# Fitting a nanobody to a dinitrogenase cofactor biosynthesis protein

The starting design is a nanobody that lays its three binding loops (CDRs) and part of its framework against a dinitrogenase iron-molybdenum cofactor biosynthesis domain-containing protein.

Target: MKKKFAFLLMGAHYDPQQHSARFETEKQVTYIYTVKDPQEAYAKVAELKEAGVGAIELCGAFGEGMARRIIDMTEGKIAVGFVVHLPEQDEIFARFFQK

Starting design: QVQLVETGGGLVQPGGSLRLSCTASGFIGNAFYQRWVRQAPGKGLEWLSGIIWGIGLKTYADSVKGRFTISRDNAKNTLYLQMNSLQPDDTAVYFCAADTYDDDYRGGRYEEYVYWGQGTQVTVSS

Predicted starting complex, target first:
């Protein structure tokens, strides 16, 4: 059975139904999902757990705290990673994401 | 300053039931997730159950599914954990937590902050 991998993007501007992707290689099924906020993210994680996803990568909007909560919710049975950037990139990221 | 206060712990015989309560003493704005965890003697923290605000979705660890029920009374600002069919290995200090995020969304990241209760002892013994 093929491994299932998911990458989660979080941002208020996403429409989860429209903004998603799935692609498959001989070794793996990869899902790209979007969520609007932490509530939707945690709900999506619950769905992914039930769907048998084995690894989740979280975009930079999540951070370590939310990653730890997601590890808890999946009881340590799913590999969970999250994206970071170098501290010297903070200002340019802040300008890019202007509130 | 917000505090979470757990009550309802105590001594109970095997097979018994307890209901834990967790009341917030103030505004915990931007809370999106509340959860129960426990720490048995000599062990680390074990996540038991969570509820996602707004949606009301409830999740449970396999070890407590079917025996424990999480719920929330918004009018009383109180989170509950109903624990049935308790066994000696459920003995632990039980904590509630509320996860919030900072509205100051800088650098494309939500910054999470967690409010913790002080814990309440549950002892299951003959």
């Amino acid at each position: 059975m093929k491994k299932k991998f998911a990458f989660l993007l979080m941002g208020a501007h996403y429409d989860p139904q429209q903004h998603s992707a799935r692609f498959e290689t001989e070794k793996q099924v990869t899902y790209i999902y979007t969520v609007k906020d932490p509530q939707e993210a945690y709900a999506k994680v619950a769905e992914l757990k039930e769907a048998g996803v084995g690894a989740i990568e979280l975009c930079g909007a999540f951070g370590e705290g939310m990653a730890r909560r997601i590890i808890d919710m999946t009881e340590g049975k799913i590999a969970v990673g999250f994206v970071v950037h170098l501290p010297e990139q903070d200002e340019i990221f802040a300008r890019f994401f202007q509130k | 300053q917000v505090q979470l206060v757990e009550t309802g712990g105590g001594l109970v015989q095997p097979g018994g039931s307890l209901r834990l309560s967790c009341t917030a003493s103030g505004f915990i704005g931007n809370a999106f997730y509340q959860r129960w965890v426990r720490q048995a003697p000599g062990k680390g923290l074990e996540w038991l159950s969570g509820i996602i605000w707004g949606i009301g979705l409830k999740t449970y660890a396999d070890s407590v599914k079917g025996r424990f029920t999480i719920s929330r009374d918004n009018a009383k600002n109180t989170l509950y954990l109903q624990m049935n069919s308790l066994q000696p290995d459920d003995t632990a200090v039980y904590f509630c937590a509320a996860d919030t995020y900072d509205d100051d969304y800088r650098g494309g990241r939500y910054e999470e902050y967690v409010y913790w209760g002080q814990g309440t002892q549950v002892t299951v013994s003959s």

Every structure and outcome here is computed, and none is measured. Numbering runs sequentially along each chain, without an antibody scheme.

CDR1 and CDR2 cover the target helix bearing Pro38, Gln39 and Tyr42. CDR3 follows the target's Ala61 loop and reaches the helix carrying Met66 and Arg69. Framework residues Trp47 and Asp62 meet the target around Glu75.

## Round 1: p.Asp99Glu, p.Tyr101Val, p.Arg109Asn

In CDR3, Asp99 touches target Arg69, Tyr101 rests on target Pro38, and Arg109 hydrogen-bonds to the target's Gly60 backbone. The variant underperforms severely in silico. It has no reliable pose, so contacts cannot explain the loss.

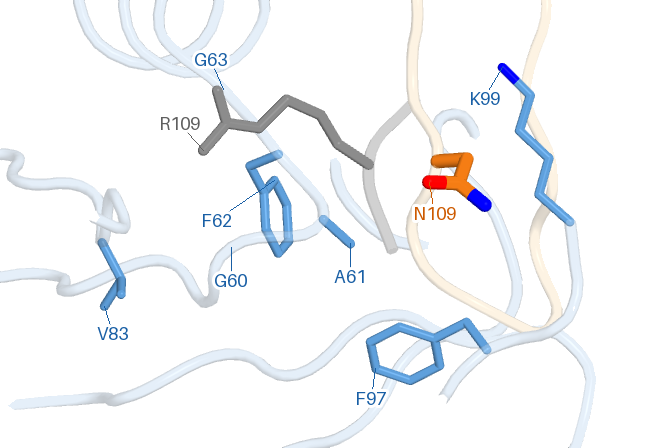
The change p.Arg109Asn near target Gly60 and Ala61, with the old side chain gray, the new orange and target residues blue. In every panel, a dashed line is a polar contact in that particular model; a bond that most other predictions lack is treated as absent in the text.

## Round 2: p.Ala31Gln, p.Tyr110Trp, p.Glu112Met

Ala31 in CDR1 has no steady partner. In CDR3, Tyr110 contacts target Met10, Pro38 and Met66, while Glu112 forms a salt bridge with target Arg69. Superior by the score, this variant becomes the running best.

Trp110 keeps a backbone hydrogen bond to target Ala61 and trades Met66 for Asp37. Met112 lies on target Gly65, and Gln31 only grazes the surface. Binder Asp99 now pairs with Arg69, and binder Tyr101 hydrogen-bonds to target Tyr42, so the gain may be partly indirect.

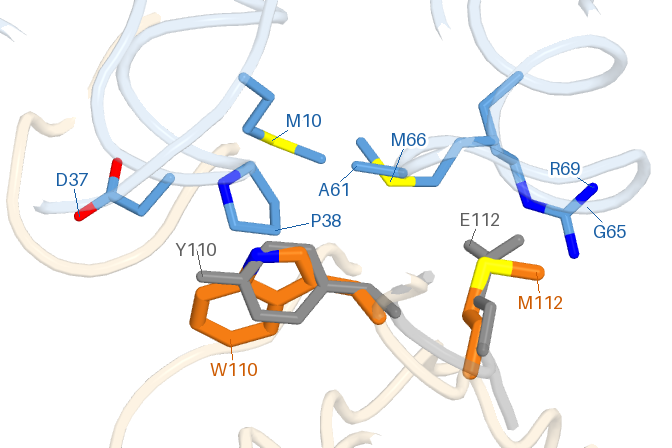
The changes p.Tyr110Trp and p.Glu112Met beside target Met10, Pro38, Gly65 and Arg69.

## Round 3: p.Ile52Ser, p.Tyr105Ile, p.Gly107Phe

Ile52 in CDR2 sits against target Gln39 and Tyr42. In CDR3, Tyr105 contacts target Phe97, which Gly107 skims. The result is far inferior to the running best by the score. Ser52 and Ile105 find no steady partners, a loss that Phe107, now against target Asp90 and Ala94, apparently cannot offset.

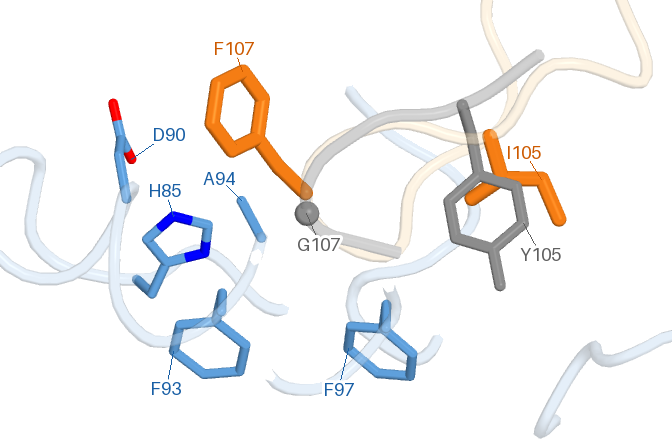
The changes p.Gly107Phe and p.Tyr105Ile near target Asp90, Ala94 and Phe97.

## Round 4: p.Ile52Leu, p.Leu57Met, p.Gly107Val

Binder Ile52 and Leu57 cover target Gln39, Tyr42 and Ala43, while Gly107 brushes the target's Ala94 helix. In silico, the replacements underperform heavily. Leu52 retains only Tyr42, Met57 moves to target Ala46, and Val107 makes little contact. All three are hydrophobic, suggesting that shape or loop flexibility matters too.

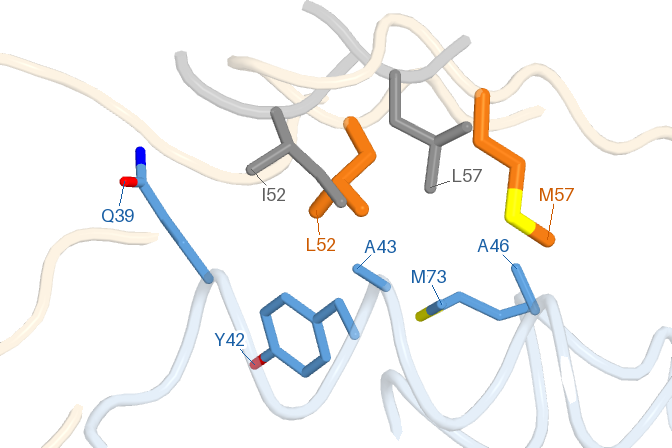
The changes p.Ile52Leu and p.Leu57Met along target Gln39, Tyr42, Ala43 and Ala46.

## Round 5: p.Gly29Phe, p.Tyr105Glu, p.Gly107Leu

Gly29 in CDR1 lacks a partner, and binder Tyr105 and Gly107 face target Phe97. This set is inferior by the score. Glu105 gains a salt bridge to target Lys99, but Phe29 and Leu107 add little. Binder Arg109 loses its bond to target Gly60, perhaps reflecting a disturbed CDR3.

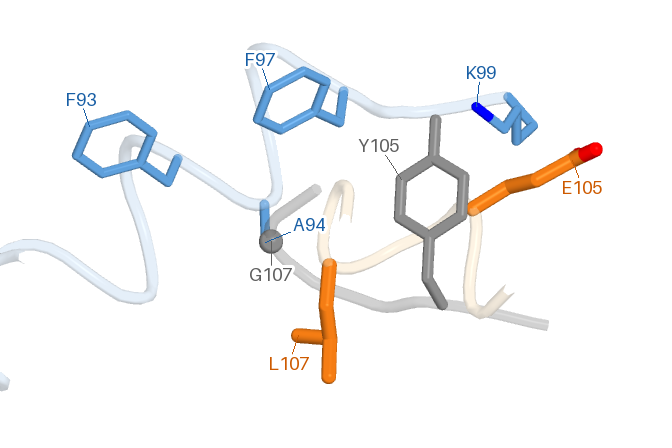
The changes p.Tyr105Glu and p.Gly107Leu near target Phe97 and Lys99.

## Round 6: p.Asn30Asp, p.Gly54Arg, p.Leu57Val

Asn30 in CDR1 and Gly54 in CDR2 scarcely reach target Gln39, while Leu57 rests on target Ala43. The variant outperforms the running best in silico and replaces it.

Arg54 forms a salt bridge with target Asp37, and both Arg54 and Asp30 make backbone hydrogen bonds to Gln39. Binder Ile55 gains contact with target Glu40. A positive charge suits this acidic patch, and the added bonds plausibly outweigh the lighter touch of Val57.

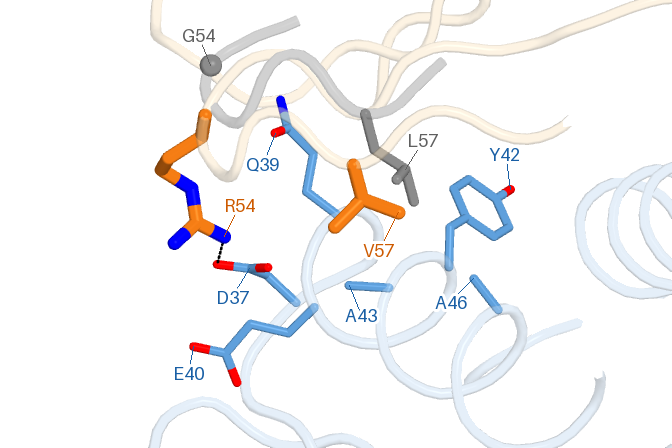
The changes p.Gly54Arg and p.Leu57Val beside target Asp37, Gln39 and Ala43.

## Round 7: p.Gln31Asn, p.Tyr101Pro, p.Met112Pro

Binder Gln31 and Tyr101 hydrogen-bond to target Asp37 and Tyr42 respectively, and Met112 spans target Gly65, Met66 and Arg69. By the score, the variant is greatly inferior, and no dependable pose emerges. Proline restricts the backbone, so two of them may distort CDR3.

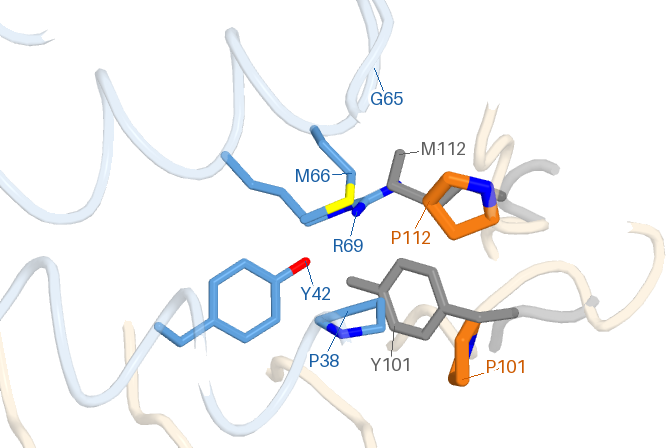
The changes p.Met112Pro and p.Tyr101Pro near target Tyr42, Met66 and Arg69.

## Round 8: p.Arg35Glu, p.Gly107Ser, p.Met112Trp

Arg35 in CDR1 lies against target Arg69 despite their like charges. Binder Met112 also touches Arg69, and Gly107 skims target Phe97. The combination underperforms by a wide margin in silico. Glu35 pairs with Arg69 but sits near target Asp72, possibly exchanging one repulsion for another, while Trp112 keeps only target Gly65.

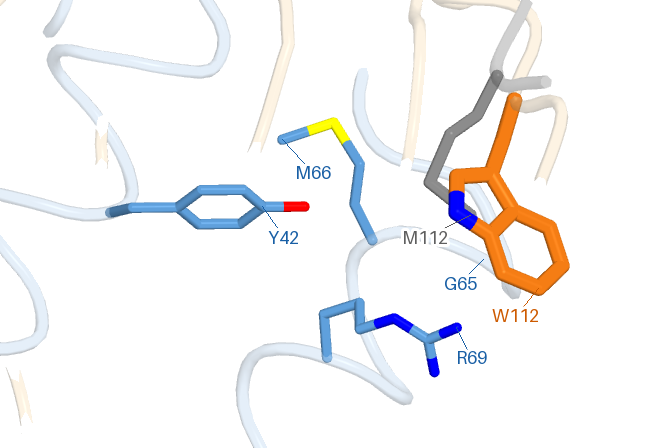
The change p.Met112Trp beside target Gly65, Met66 and Arg69.

## Round 9: p.Arg54Tyr, p.Gly107Phe, p.Met112His

Binder Arg54 pairs with target Asp37, Gly107 grazes target Ala94, and Met112 lines the target's Arg69 helix. The design proves inferior by the score. Its pose shifts, Tyr54 cannot keep the salt bridge, and binder Asp30 and Gln31 lose hydrogen bonds. Looser anchoring around Asp37 is a likely contributor.

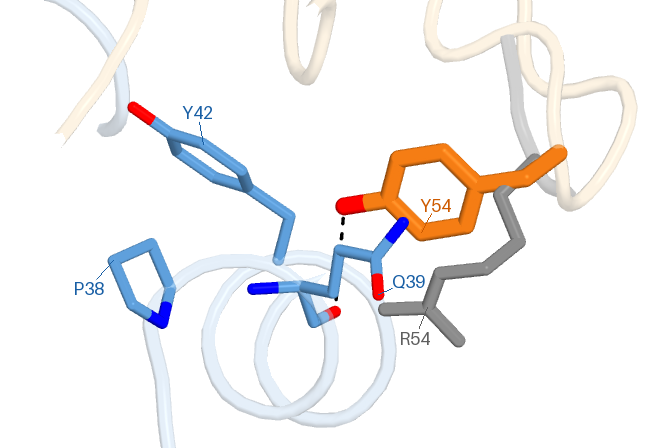
The change p.Arg54Tyr near target Pro38, Gln39 and Tyr42, with the old binder laid onto the new pose.

## Round 10: p.Asp99Ala

Binder Asp99 holds target Arg69 in a salt bridge. This single change underperforms sharply in silico. Ala99 makes no lasting contact, and binder Met112 also loses Arg69. The carboxylate probably both balances the arginine's charge and positions it for neighboring contacts.

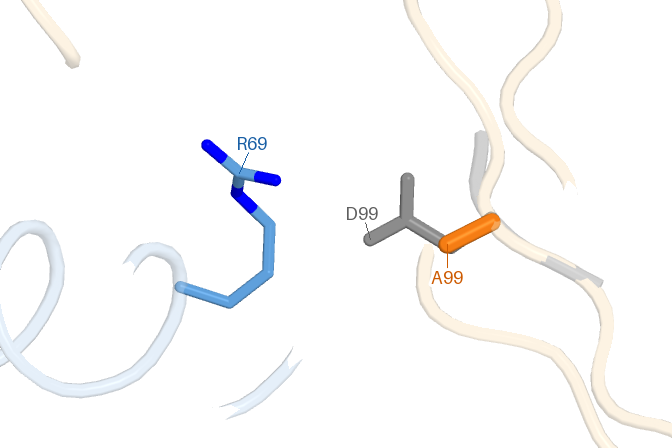
The change p.Asp99Ala opposite target Arg69.

## Round 11: p.Tyr33Trp, p.Arg35His, p.Ile55Asn

In CDR1, Tyr33 touches target Tyr42 and joins Arg35 against target Arg69. Ile55 in CDR2 covers target Gln39, Glu40 and Ala43. The outcome is far inferior by the score. The binder cannot be placed with confidence, leaving the cause unresolved.

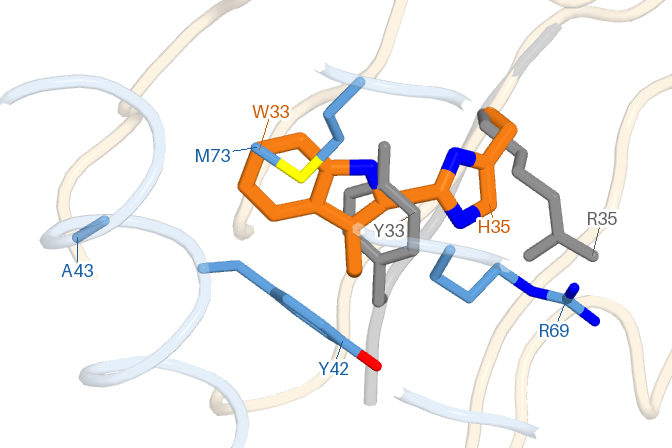
The changes p.Tyr33Trp and p.Arg35His near target Tyr42 and Arg69, with the variant laid onto the earlier pose.

## Round 12: p.Tyr33Asn, p.Arg54Phe, p.Gly107Asp

Binder Tyr33 spans target Tyr42 and Arg69, Arg54 pairs with target Asp37, and Gly107 brushes target Phe97. In silico, this variant underperforms greatly. Asn33 reaches only Tyr42, Phe54 forfeits the salt bridge, and Asp107 stays peripheral. Thinner contact at both Asp37 and Arg69 may explain the drop.

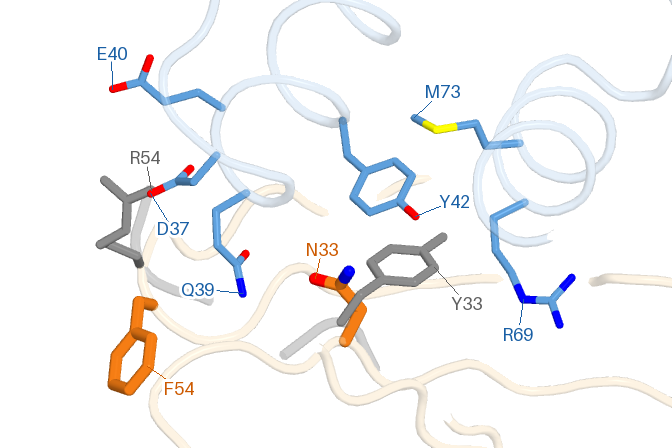
The changes p.Tyr33Asn and p.Arg54Phe near target Asp37, Tyr42 and Arg69.

## Round 13: p.Val114Glu

Val114 in CDR3 only just reaches target Arg69. Glutamate is superior by the score and is carried forward. Glu114 joins binder Asp99 in pairing with Arg69, so the gain likely comes from turning a marginal contact into a charge attraction.

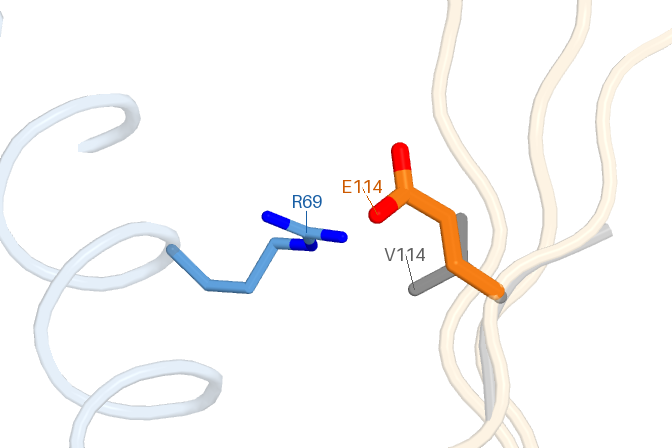
The change p.Val114Glu opposite target Arg69.

## Round 14: p.Phe32Ile, p.Ile52Thr, p.Ile55Leu

Phe32 in CDR1 grazes target Gln39, while Ile52 and Ile55 both touch target Gln39 and Ala43. The variant is about level by the score, and the running best stays. Thr52 and Leu55 give up Ala43, but binder Val57 picks it up. New backbone hydrogen bonds from binder Trp53 and Leu55 to Gln39 may also compensate.

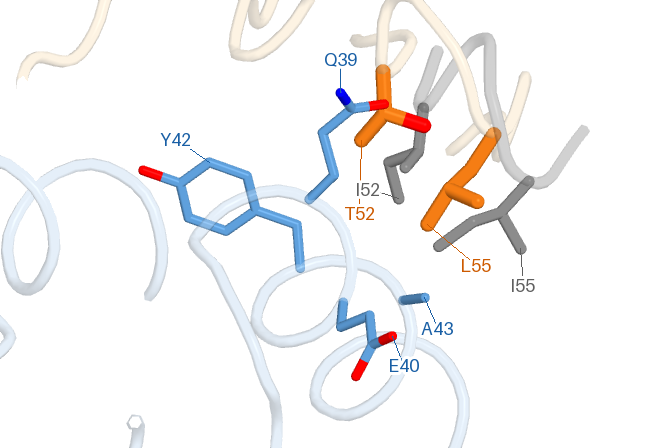
The changes p.Ile55Leu and p.Ile52Thr along target Gln39, Glu40, Tyr42 and Ala43.

## Round 15: p.Ile52Thr, p.Ile55Leu, p.Tyr101Leu

The same two isoleucines on the target's Gln39 helix change, now alongside Tyr101, which contacts target Pro38, Tyr42 and Met66. This version underperforms in silico. Leu101 keeps only Pro38 and has no hydroxyl to bond with Tyr42. Comparison with round 14 points to the missing tyrosine, although binder position 32 also differs.

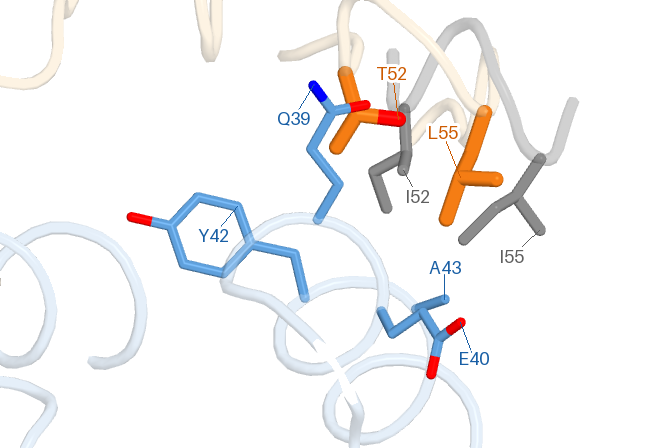
The changes p.Ile55Leu and p.Ile52Thr beside target Gln39, Glu40 and Tyr42.

## Round 16: p.Trp53Gln, p.Arg54Gln, p.Met112Gln

Binder Trp53 skims target Gln39, Arg54 pairs with target Asp37, and Met112 touches target Gly65 and Arg69. The three glutamines are inferior by the score. Gln112 bonds to the target's Met66 backbone but leaves Arg69, and neutral Gln54 loses the salt bridge. Either loss could contribute.

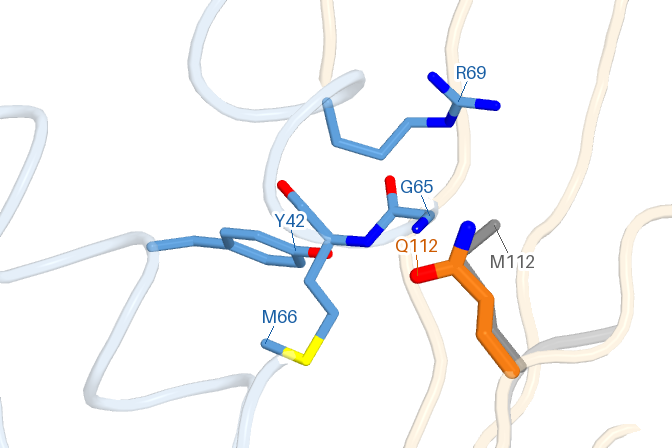
The change p.Met112Gln near target Gly65, Met66 and Arg69.

## Round 17: p.Ile52Thr, p.Trp110Tyr, p.Met112Glu

Binder Ile52 lies on the target's Gln39 helix, Trp110 on target Met10, Asp37 and Pro38, and Met112 on target Gly65 and Arg69. The variant underperforms drastically in silico and has no trustworthy pose. Tyr110 and Glu112 both make contacts in the starting design, so context seems to matter: Glu112 might now repel binder Glu114.

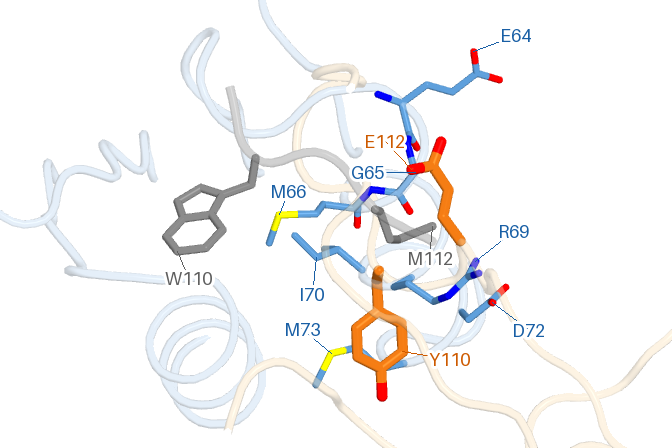
The changes p.Trp110Tyr and p.Met112Glu near target Gly65, Met66 and Arg69, with the variant laid onto the earlier pose.

## The resulting design

The overall best is the round 13 design, carrying p.Asn30Asp, p.Ala31Gln, p.Gly54Arg, p.Leu57Val, p.Tyr110Trp, p.Glu112Met and p.Val114Glu. It is far superior to the start by the score, with a confidently predicted interface.

Final design: QVQLVETGGGLVQPGGSLRLSCTASGFIGDQFYQRWVRQAPGKGLEWLSGIIWRIGVKTYADSVKGRFTISRDNAKNTLYLQMNSLQPDDTAVYFCAADTYDDDYRGGRWEMYEYWGQGTQVTVSS

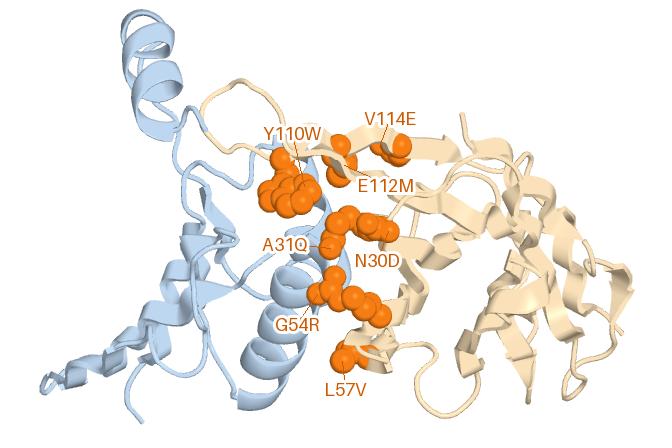
The final complex, with the target pale blue, the binder pale orange and side chains that differ from the start as orange spheres.

## What this target wants

The predictions most clearly favor acidic side chains at binder positions 99 and 114, facing target Arg69, since each is tested alone. Grouped changes support arginine at 54 and glutamine at 31 beside target Asp37, with backbone hydrogen bonds to target Gln39. They also favor binder Tyr101 and Trp110 as aromatic cover for target Pro38, Tyr33 against target Tyr42, and flexible, nonpolar Met112 over target Gly65. Isoleucines suit binder positions 52 and 55, though threonine and leucine are tolerated there in one combination.

The predictions disfavor removing the charge of binder Asp99 or Arg54, shrinking Tyr101, or placing prolines at 101 and 112. Every variant replacing binder Gly107 or Arg35 also underperforms, although always alongside other changes.